Engineer: The target is a thioredoxin family protein from Alphaproteobacteria: MQRRLFLATMAAVPFVIQFATTGAIAAERRTFDAVSFKTAQERGARILVDISATWCPTCMVQKLIIDSFAEQPANSDLVIFAVDFDSQKPVVRQFGAQSQSTLIAFRGKTETGRSVGDTNPGSIASLVQSTVTK

The starting minibinder is: SNIKEEILRFVENYSKKEPDAMRGLARAVRLLLEKGSKKKVREFREFLRAYRKRAPKERRRFIRELERLLERLEEELEE

Modelled complex:
């Protein structure tokens, strides 16, 4: 009698779902994590470390200025690491920072500049630009 | 709605009466009003709440009123 023979010759149709990184238009801001920071440095990323406190008016001015630069397409490759001055004291010490409102720029593993208490858009822009290859 | 103008006027009047340390707050408000989204206004209100708890007594009324004005702005903004 007949057999129902299902020969599963399935042609594998490769369905490649290409996940677009939706953050390509703006710089990524993320909470500081040592592994992520080391990874960013190893790949030669443009990095801005933002050491701030939630109660700090100077820090809020800095964040608003930094956010305006982060939204520019030319800075979409900048990675911003947020360090909380109060809850991440070991990280603050690791960077050699002594106060909130400290901004530190890196090009890969190389520190390219830092500032304390700076709220001038021009000098913050210069700090962000220091992360770009000469 | 003229809520942005009301906020600017409120902050400008305050900055005339306060030391240089508070001029930074006025600058932050101007930046927020120029380019702020609903999310950024919400974040700034959270900052003001935390700052008010640590602020000198004479600043708390100003900060509380700024929080109320920004709440009205937040309600007007689209996501």
């Amino acid at each position: 009698m007949q057999r129902r023979l299902f020969l599963a010759t399935m042609a594998a149709v490769p369905f490649v779902i290409q996940f677009a990184t939706t953050g390509a238009i703006a710089a990524e801001r993320r909470t500081f994590d040592a592994v992520s920071f080391k990874t960013a440095q190893e790949r030669g990323a443009r990095i801005l470390v933002d050491i701030s406190a939630t109660w700090c008016p100077t820090c809020m001015v800095q964040k608003l200025i930094i956010d305006s630069f982060a939204e520019q397409p030319a800075n979409s490759d900048l990675v911003i690491f947020a360090v909380d001055f109060d809850s991440q004291k070991p990280v603050v010490r690791q960077f050699g920072a002594q106060s909130q409102s400290t901004l530190i720029a890196f090009r890969g593993k190389t520190e390219t500049g830092r500032s304390v208490g700076d709220t001038n858009p021009g000098s913050i822009a210069s700090l962000v630009q220091s992360t770009v290859t000469k | 709605s003229n809520i942005k103008e009301e906020i600017l006027r409120f902050v400008e009047n305050y900055s005339k009466k306060e030391p240089d340390a508070m001029r930074g707050l006025a600058r932050a408000v101007r930046l927020l009003l120029e380019k702020g989204s609903k999310k950024k206004v919400r974040e700034f209100r959270e900052f003001l709440r935390a700052y008010r708890k640590r602020a000198p007594k004479e600043r708390r009324r100003f900060i509380r009123e700024l929080e109320r004005l920004l709440e009205r702005l937040e309600e007007e903004l689209e996501e």

Analyst: Every structure and effect described here comes from computational prediction, not measurement.

Engineer: With the starting binder as our template, is A28K plus L32K and A50L, written A28->K, L32->K and A50->L, affinity-enhancing, affinity-reducing or affinity-neutral?

Analyst: Strongly affinity-reducing, by prediction. Binder A28 rests against target V61 and L32 grazes target L64, whereas the variant has no reliable placement. Lysines probably suit this nonpolar patch poorly, though A50->L may contribute.

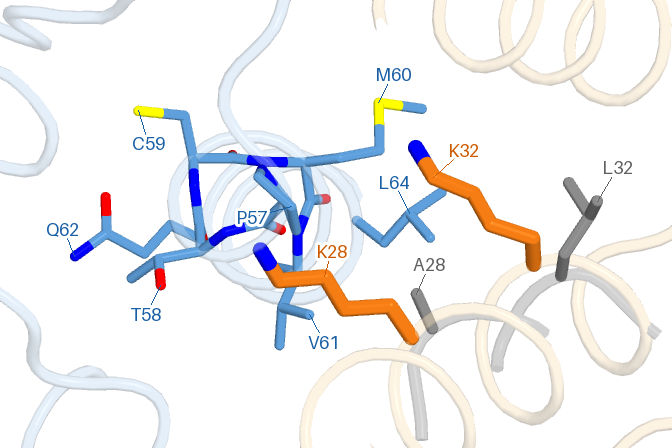
A28->K and L32->K overlaid on the template's pose near target M60, V61 and L64, with old side chains gray, new ones orange and target residues blue. Throughout, dashed lines are the polar contacts of just the one model drawn; the discussion ignores those that don't recur across predictions.

Engineer: Would E43->W, F44->W and Y51->V be a step backward?

Analyst: Yes, predicted binding worsens greatly. In the template, E43 forms a salt bridge with target K63, F44 covers target M60 and L64, and Y51 meets target P57. With all three replaced, the binder's position becomes uncertain.

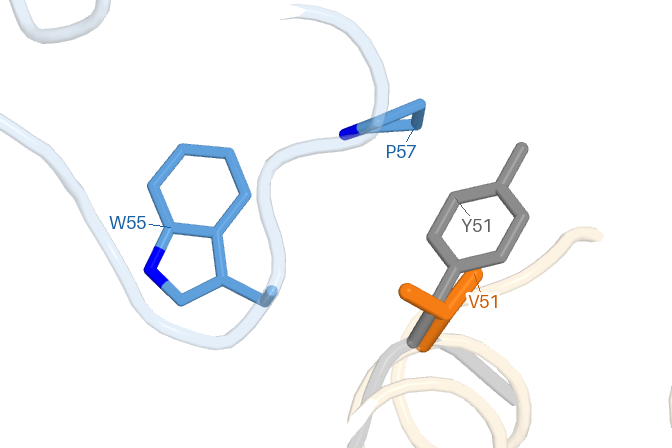
Y51->V overlaid on the template's pose beside target W55 and P57.

Engineer: True or false: with E18->D and A55->V, the binder no longer binds as well as the template.

Analyst: False; it is predicted to bind far better, and becomes the template. Neither loop position steadily touches the target, before or after. Binder R27 gains a hydrogen bond to target T119 while binder A28 eases off target V61, but the contacts don't clearly explain the gain.

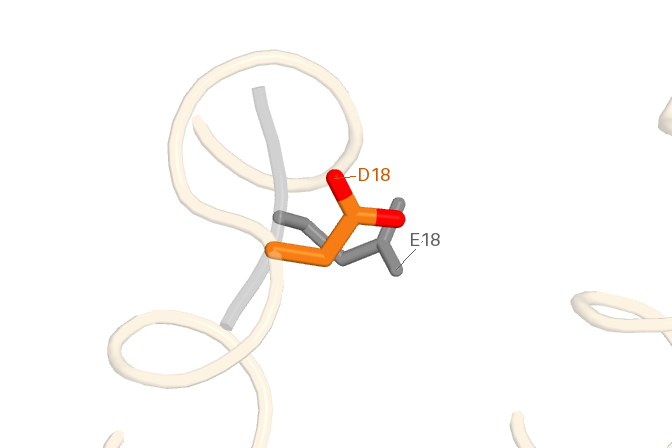
E18->D, with the old binder overlaid on the new pose and no target residue nearby.

Engineer: If S15->A, R27->M and K39->R were the only differences, would binding remain the same?

Analyst: No, it is expected to decrease. Binder R27 hydrogen-bonds to target T119, including its backbone, while methionine only brushes target V61 and T119. Losing those bonds may matter here, though the other substitutions, both without steady contacts, cannot be excluded.

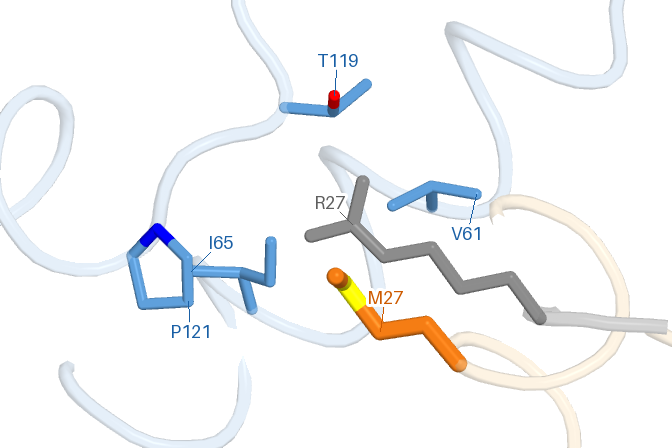
R27->M near target V61, I65, T119 and P121.

Engineer: Is the version with A28->V, K40->H and Y51->I a better binder?

Analyst: No, a much poorer one in the prediction, with no dependable pose. Histidine, shorter and mostly neutral, is unlikely to preserve binder K40's salt bridge to target E71. The two beta-branched replacements may also fit badly near target V61 and P57.

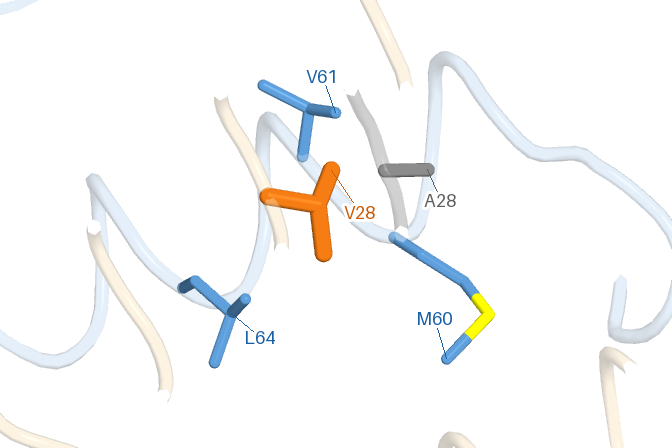
A28->V facing target M60, V61 and L64.

Engineer: How would you categorise G24->D, E46->R and L70->M?

Analyst: Strongly affinity-enhancing, as modelled, so this becomes the template. Binder G24 hardly reaches target V61; aspartate lies against target P57 and T58, hydrogen-bonding to the threonine. That plausibly helps, as might replacing a flexible glycine in a helix. The other substitutions make no steady contact, but could share the credit.

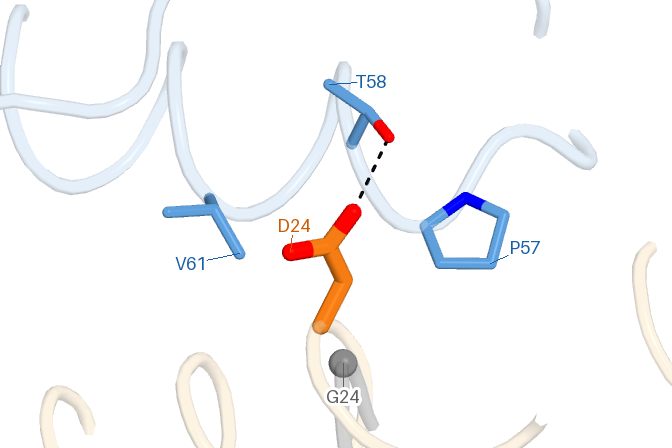
G24->D beside target P57, T58 and V61.

Engineer: Would D24->W, F47->W and R54->L set this binder back?

Analyst: Yes, computed binding falls sharply, and no convincing pose emerges. Binder D24 bonds to target T58, F47 nestles against target W55, C56, P57 and M60, and R54 lies on target W55. The bulky tryptophans may overcrowd this region.

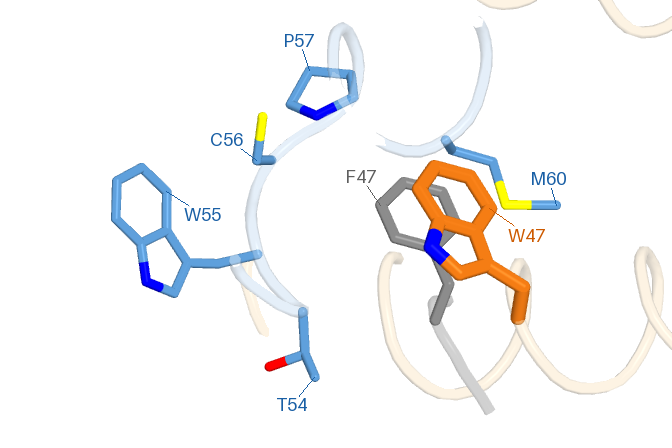
F47->W among target W55, C56, P57 and M60.

Engineer: True or false: R27->M with Y51->M weakens binding.

Analyst: False; predicted binding improves, making this the template. Binder M27 gives up arginine's hydrogen bonds but keeps contact with target V61 and T119. Binder M51 reaches target W55 as well as P57, perhaps through its flexibility. Binder A28 and L31 also gain contact with target M60 and V61, respectively. R27->M appears in a losing variant too, so its surroundings or companions seem to matter.

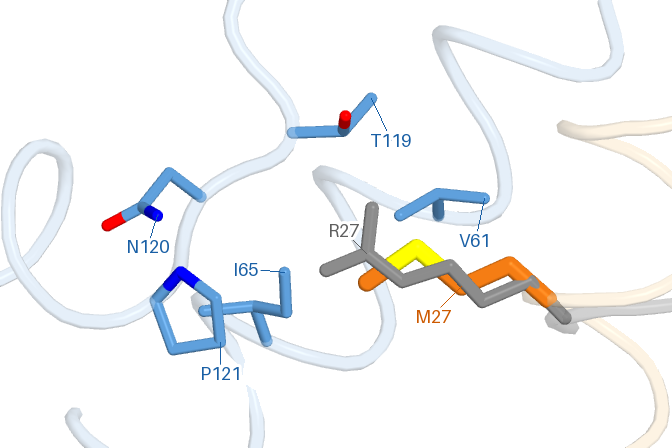
R27->M beside target V61, I65 and T119.

Engineer: With only K40->Y, A50->M and R54->W changed, would binding stay the same?

Analyst: No, modelled binding decreases. Binder K40, now paired with target D67, trades that salt bridge for tyrosine contacts with target L64 and D67 and a hydrogen bond to target E71. Binder position 50 loses target W55, while position 54 keeps it. The new contacts apparently don't repay the losses.

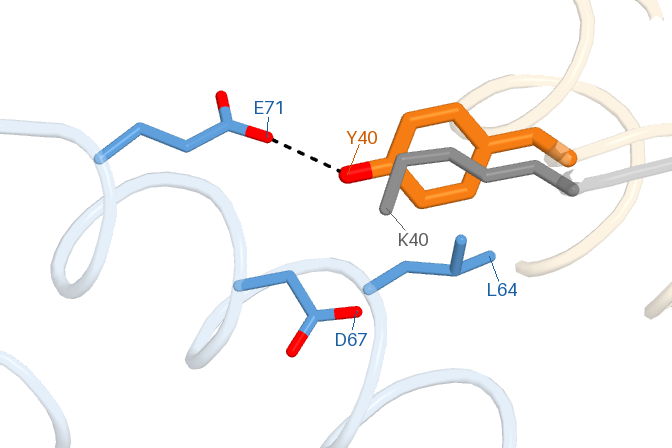
K40->Y near target L64, D67 and E71.

Engineer: Do Y14->E and M51->Y make a better binder?

Analyst: No, the predictions are on par, and the template stays. Binder position 14 has no steady contact either way. Restoring tyrosine keeps target P57 but loses target W55, suggesting that methionine's extra contact is not essential.

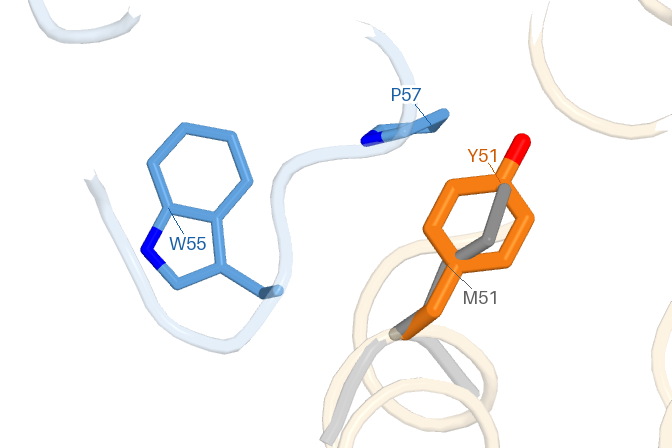
M51->Y beside target W55 and P57.

Engineer: Categorise N2->R, K4->M and K39->R: enhancing, reducing or neutral?

Analyst: Affinity-neutral in the prediction, so they are not carried forward. Neither the old nor the new side chains engage the target steadily.

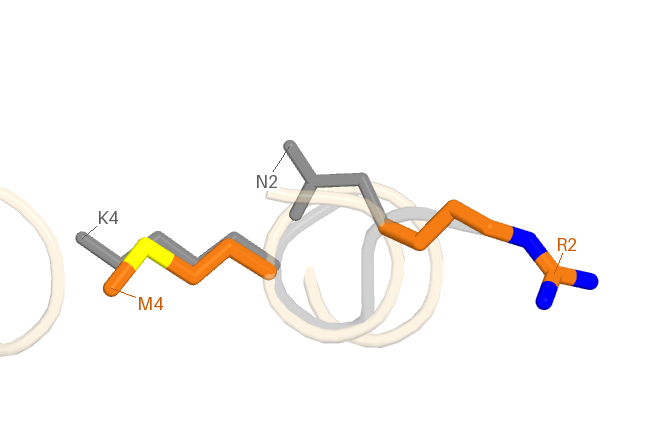
N2->R and K4->M, with no target residue close enough to draw.

Engineer: Would L32->W, K40->Y and M51->I be a step backward?

Analyst: Yes, a large one for predicted binding. Where leucine only skims target L64, binder W32 contacts target M60, K63 and L64 and hydrogen-bonds to the M60 backbone. However, the salt bridge to target D67 disappears, binder position 51 loses target P57, and binder M27, A28 and L31 each shed contact. Added bulk may be disturbing the fit.

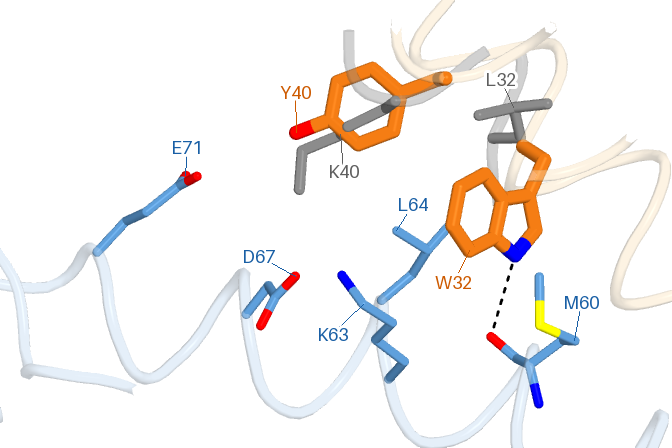
L32->W and K40->Y along target M60, K63, L64, D67 and E71.

Engineer: True or false: with E43->A and F44->Y, it binds less well than the template.

Analyst: True, according to the prediction. Alanine removes binder E43's salt bridge to target K63, while binder position 44 stays on target M60. The lost charge pair is a plausible cause, although tyrosine's added hydroxyl could also cost something.

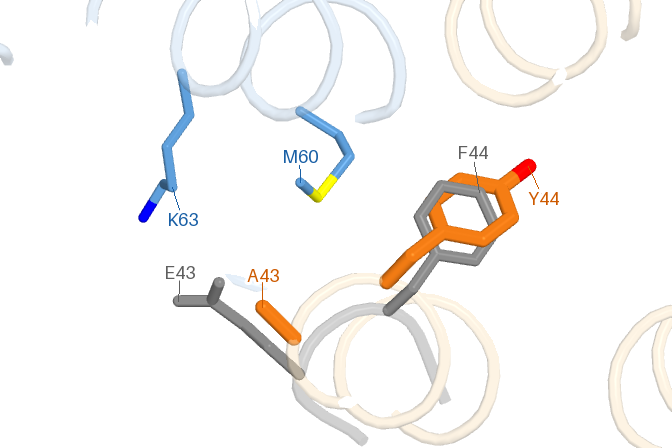
E43->A and F44->Y beside target M60 and K63.

Engineer: Would binding be unchanged with just D24->Y and E43->T?

Analyst: No, it is predicted to drop. Binder Y24 extends to target V61 and T119 but lacks the hydrogen bond to target T58, and binder T43 cannot form the salt bridge to target K63. Broader contact seems a poor exchange for those polar pairings.

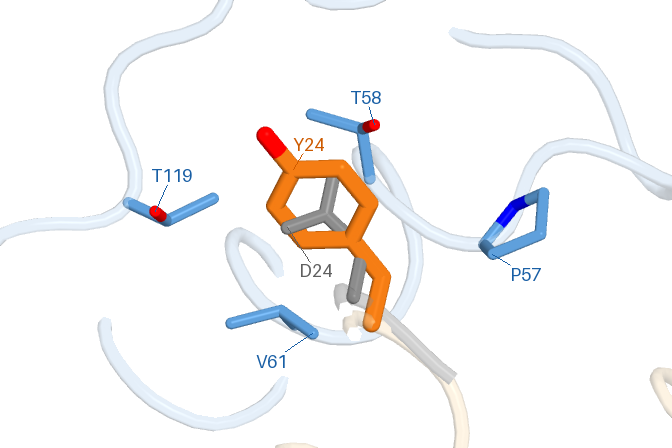
D24->Y near target P57, T58, V61 and T119.

Engineer: Is the A50->I and R54->L variant better than the template?

Analyst: No, it is computed to be far poorer. Both positions still touch target W55, but binder position 50 loses target T54, and binder A28 and L31 lose target M60 and V61. Isoleucine may be too large there, though these contacts only partly explain such a drop.

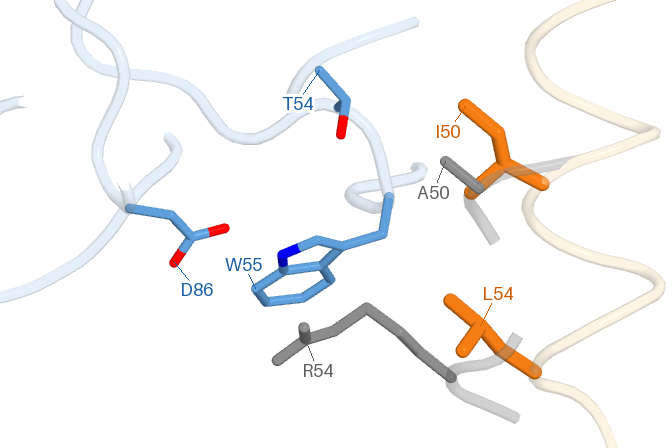
A50->I and R54->L near target T54, W55 and D86.

Engineer: Which category fits D24->N with A28->N?

Analyst: Strongly affinity-reducing, as predicted in a different pose. Binder position 24 moves from target P57 and T58 to target K63. Binder position 28 leaves target M60 for W55 and backbone hydrogen bonds with target T54 and C56. The original fit may depend on the aspartate, the small alanine, or both.

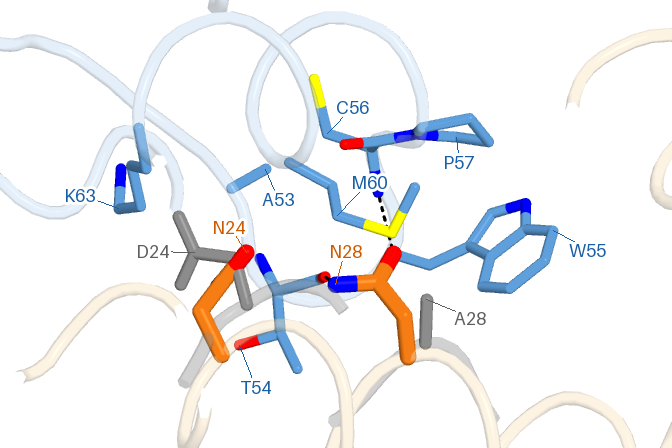
A28->N and D24->N near target T54, W55, C56 and K63, with the old binder overlaid on the new pose.

Engineer: Would L31->R and L32->F lose ground?

Analyst: Yes, expected binding worsens greatly, with no trustworthy placement. Binder L31 sits on target V61, L64 and I65, a greasy surface where burying arginine's charge is probably costly. Enlarging binder L32, which scarcely meets target L64, may add crowding.

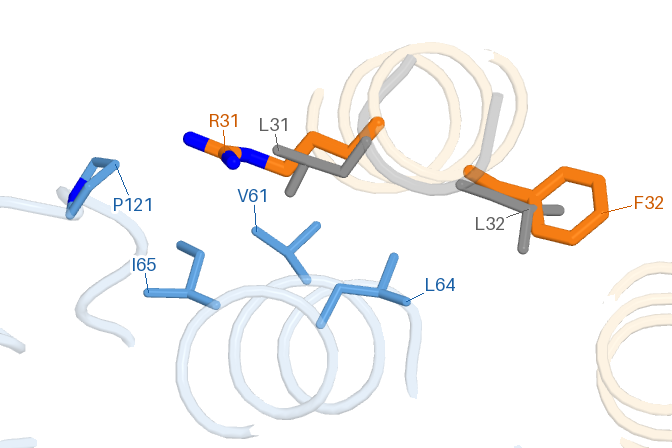
L31->R and L32->F facing target V61, L64, I65 and P121.

Engineer: True or false: M27->Q with F47->W falls short of the template.

Analyst: True, it is modelled to bind far less well. Binder Q27 keeps target V61 and hydrogen-bonds to the target's T119 backbone. Binder W47 bonds to the target's T54 backbone but loses phenylalanine's contacts with target W55 and C56. The new bonds apparently cannot replace snug nonpolar packing.

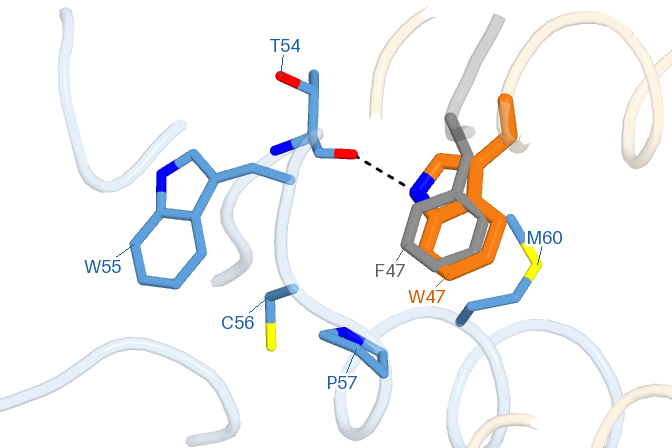
F47->W beside target T54, W55, C56, P57 and M60.

Engineer: Which design is best overall?

Analyst: The one carrying E18->D, G24->D, R27->M, E46->R, Y51->M, A55->V and L70->M. It has a confidently modelled interface and is predicted to bind far better than the start: SNIKEEILRFVENYSKKDPDAMRDLAMAVRLLLEKGSKKKVREFRRFLRAMRKRVPKERRRFIRELERLMERLEEELEE

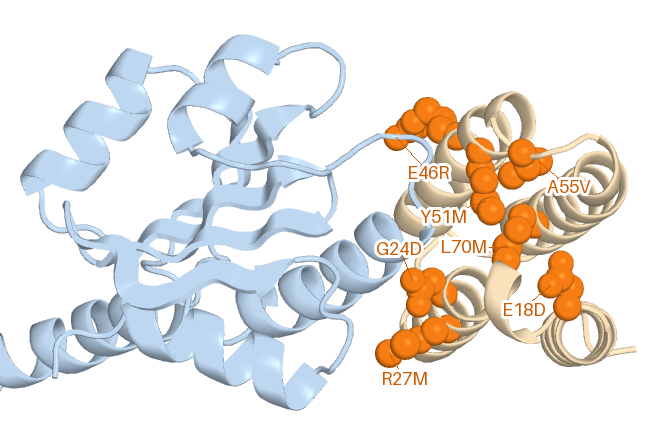
The whole final complex, with the target pale blue, the binder pale orange and side chains that differ from the start as orange spheres.

Engineer: What does this target want from a binder?

Analyst: The predictions favor a closely fitted nonpolar center. Binder F47 covers target W55, C56, P57 and M60; binder L31 covers target V61, L64 and I65; and binder F44 meets target M60. Alanine suits binder positions 28 and 50, methionine works at 27, and methionine or tyrosine at 51, with binder R54 lying along target W55.

Around that center, they favor specific polar partners: binder D24 with target T58, binder K40 with target D67, and binder E43 with target K63. They disfavor losing those pairs, putting charge on the nonpolar patch, enlarging the alanines, beta-branching at binder position 51, and tryptophan at the interface. Because the substitutions come in groups, each single-position preference remains an inference.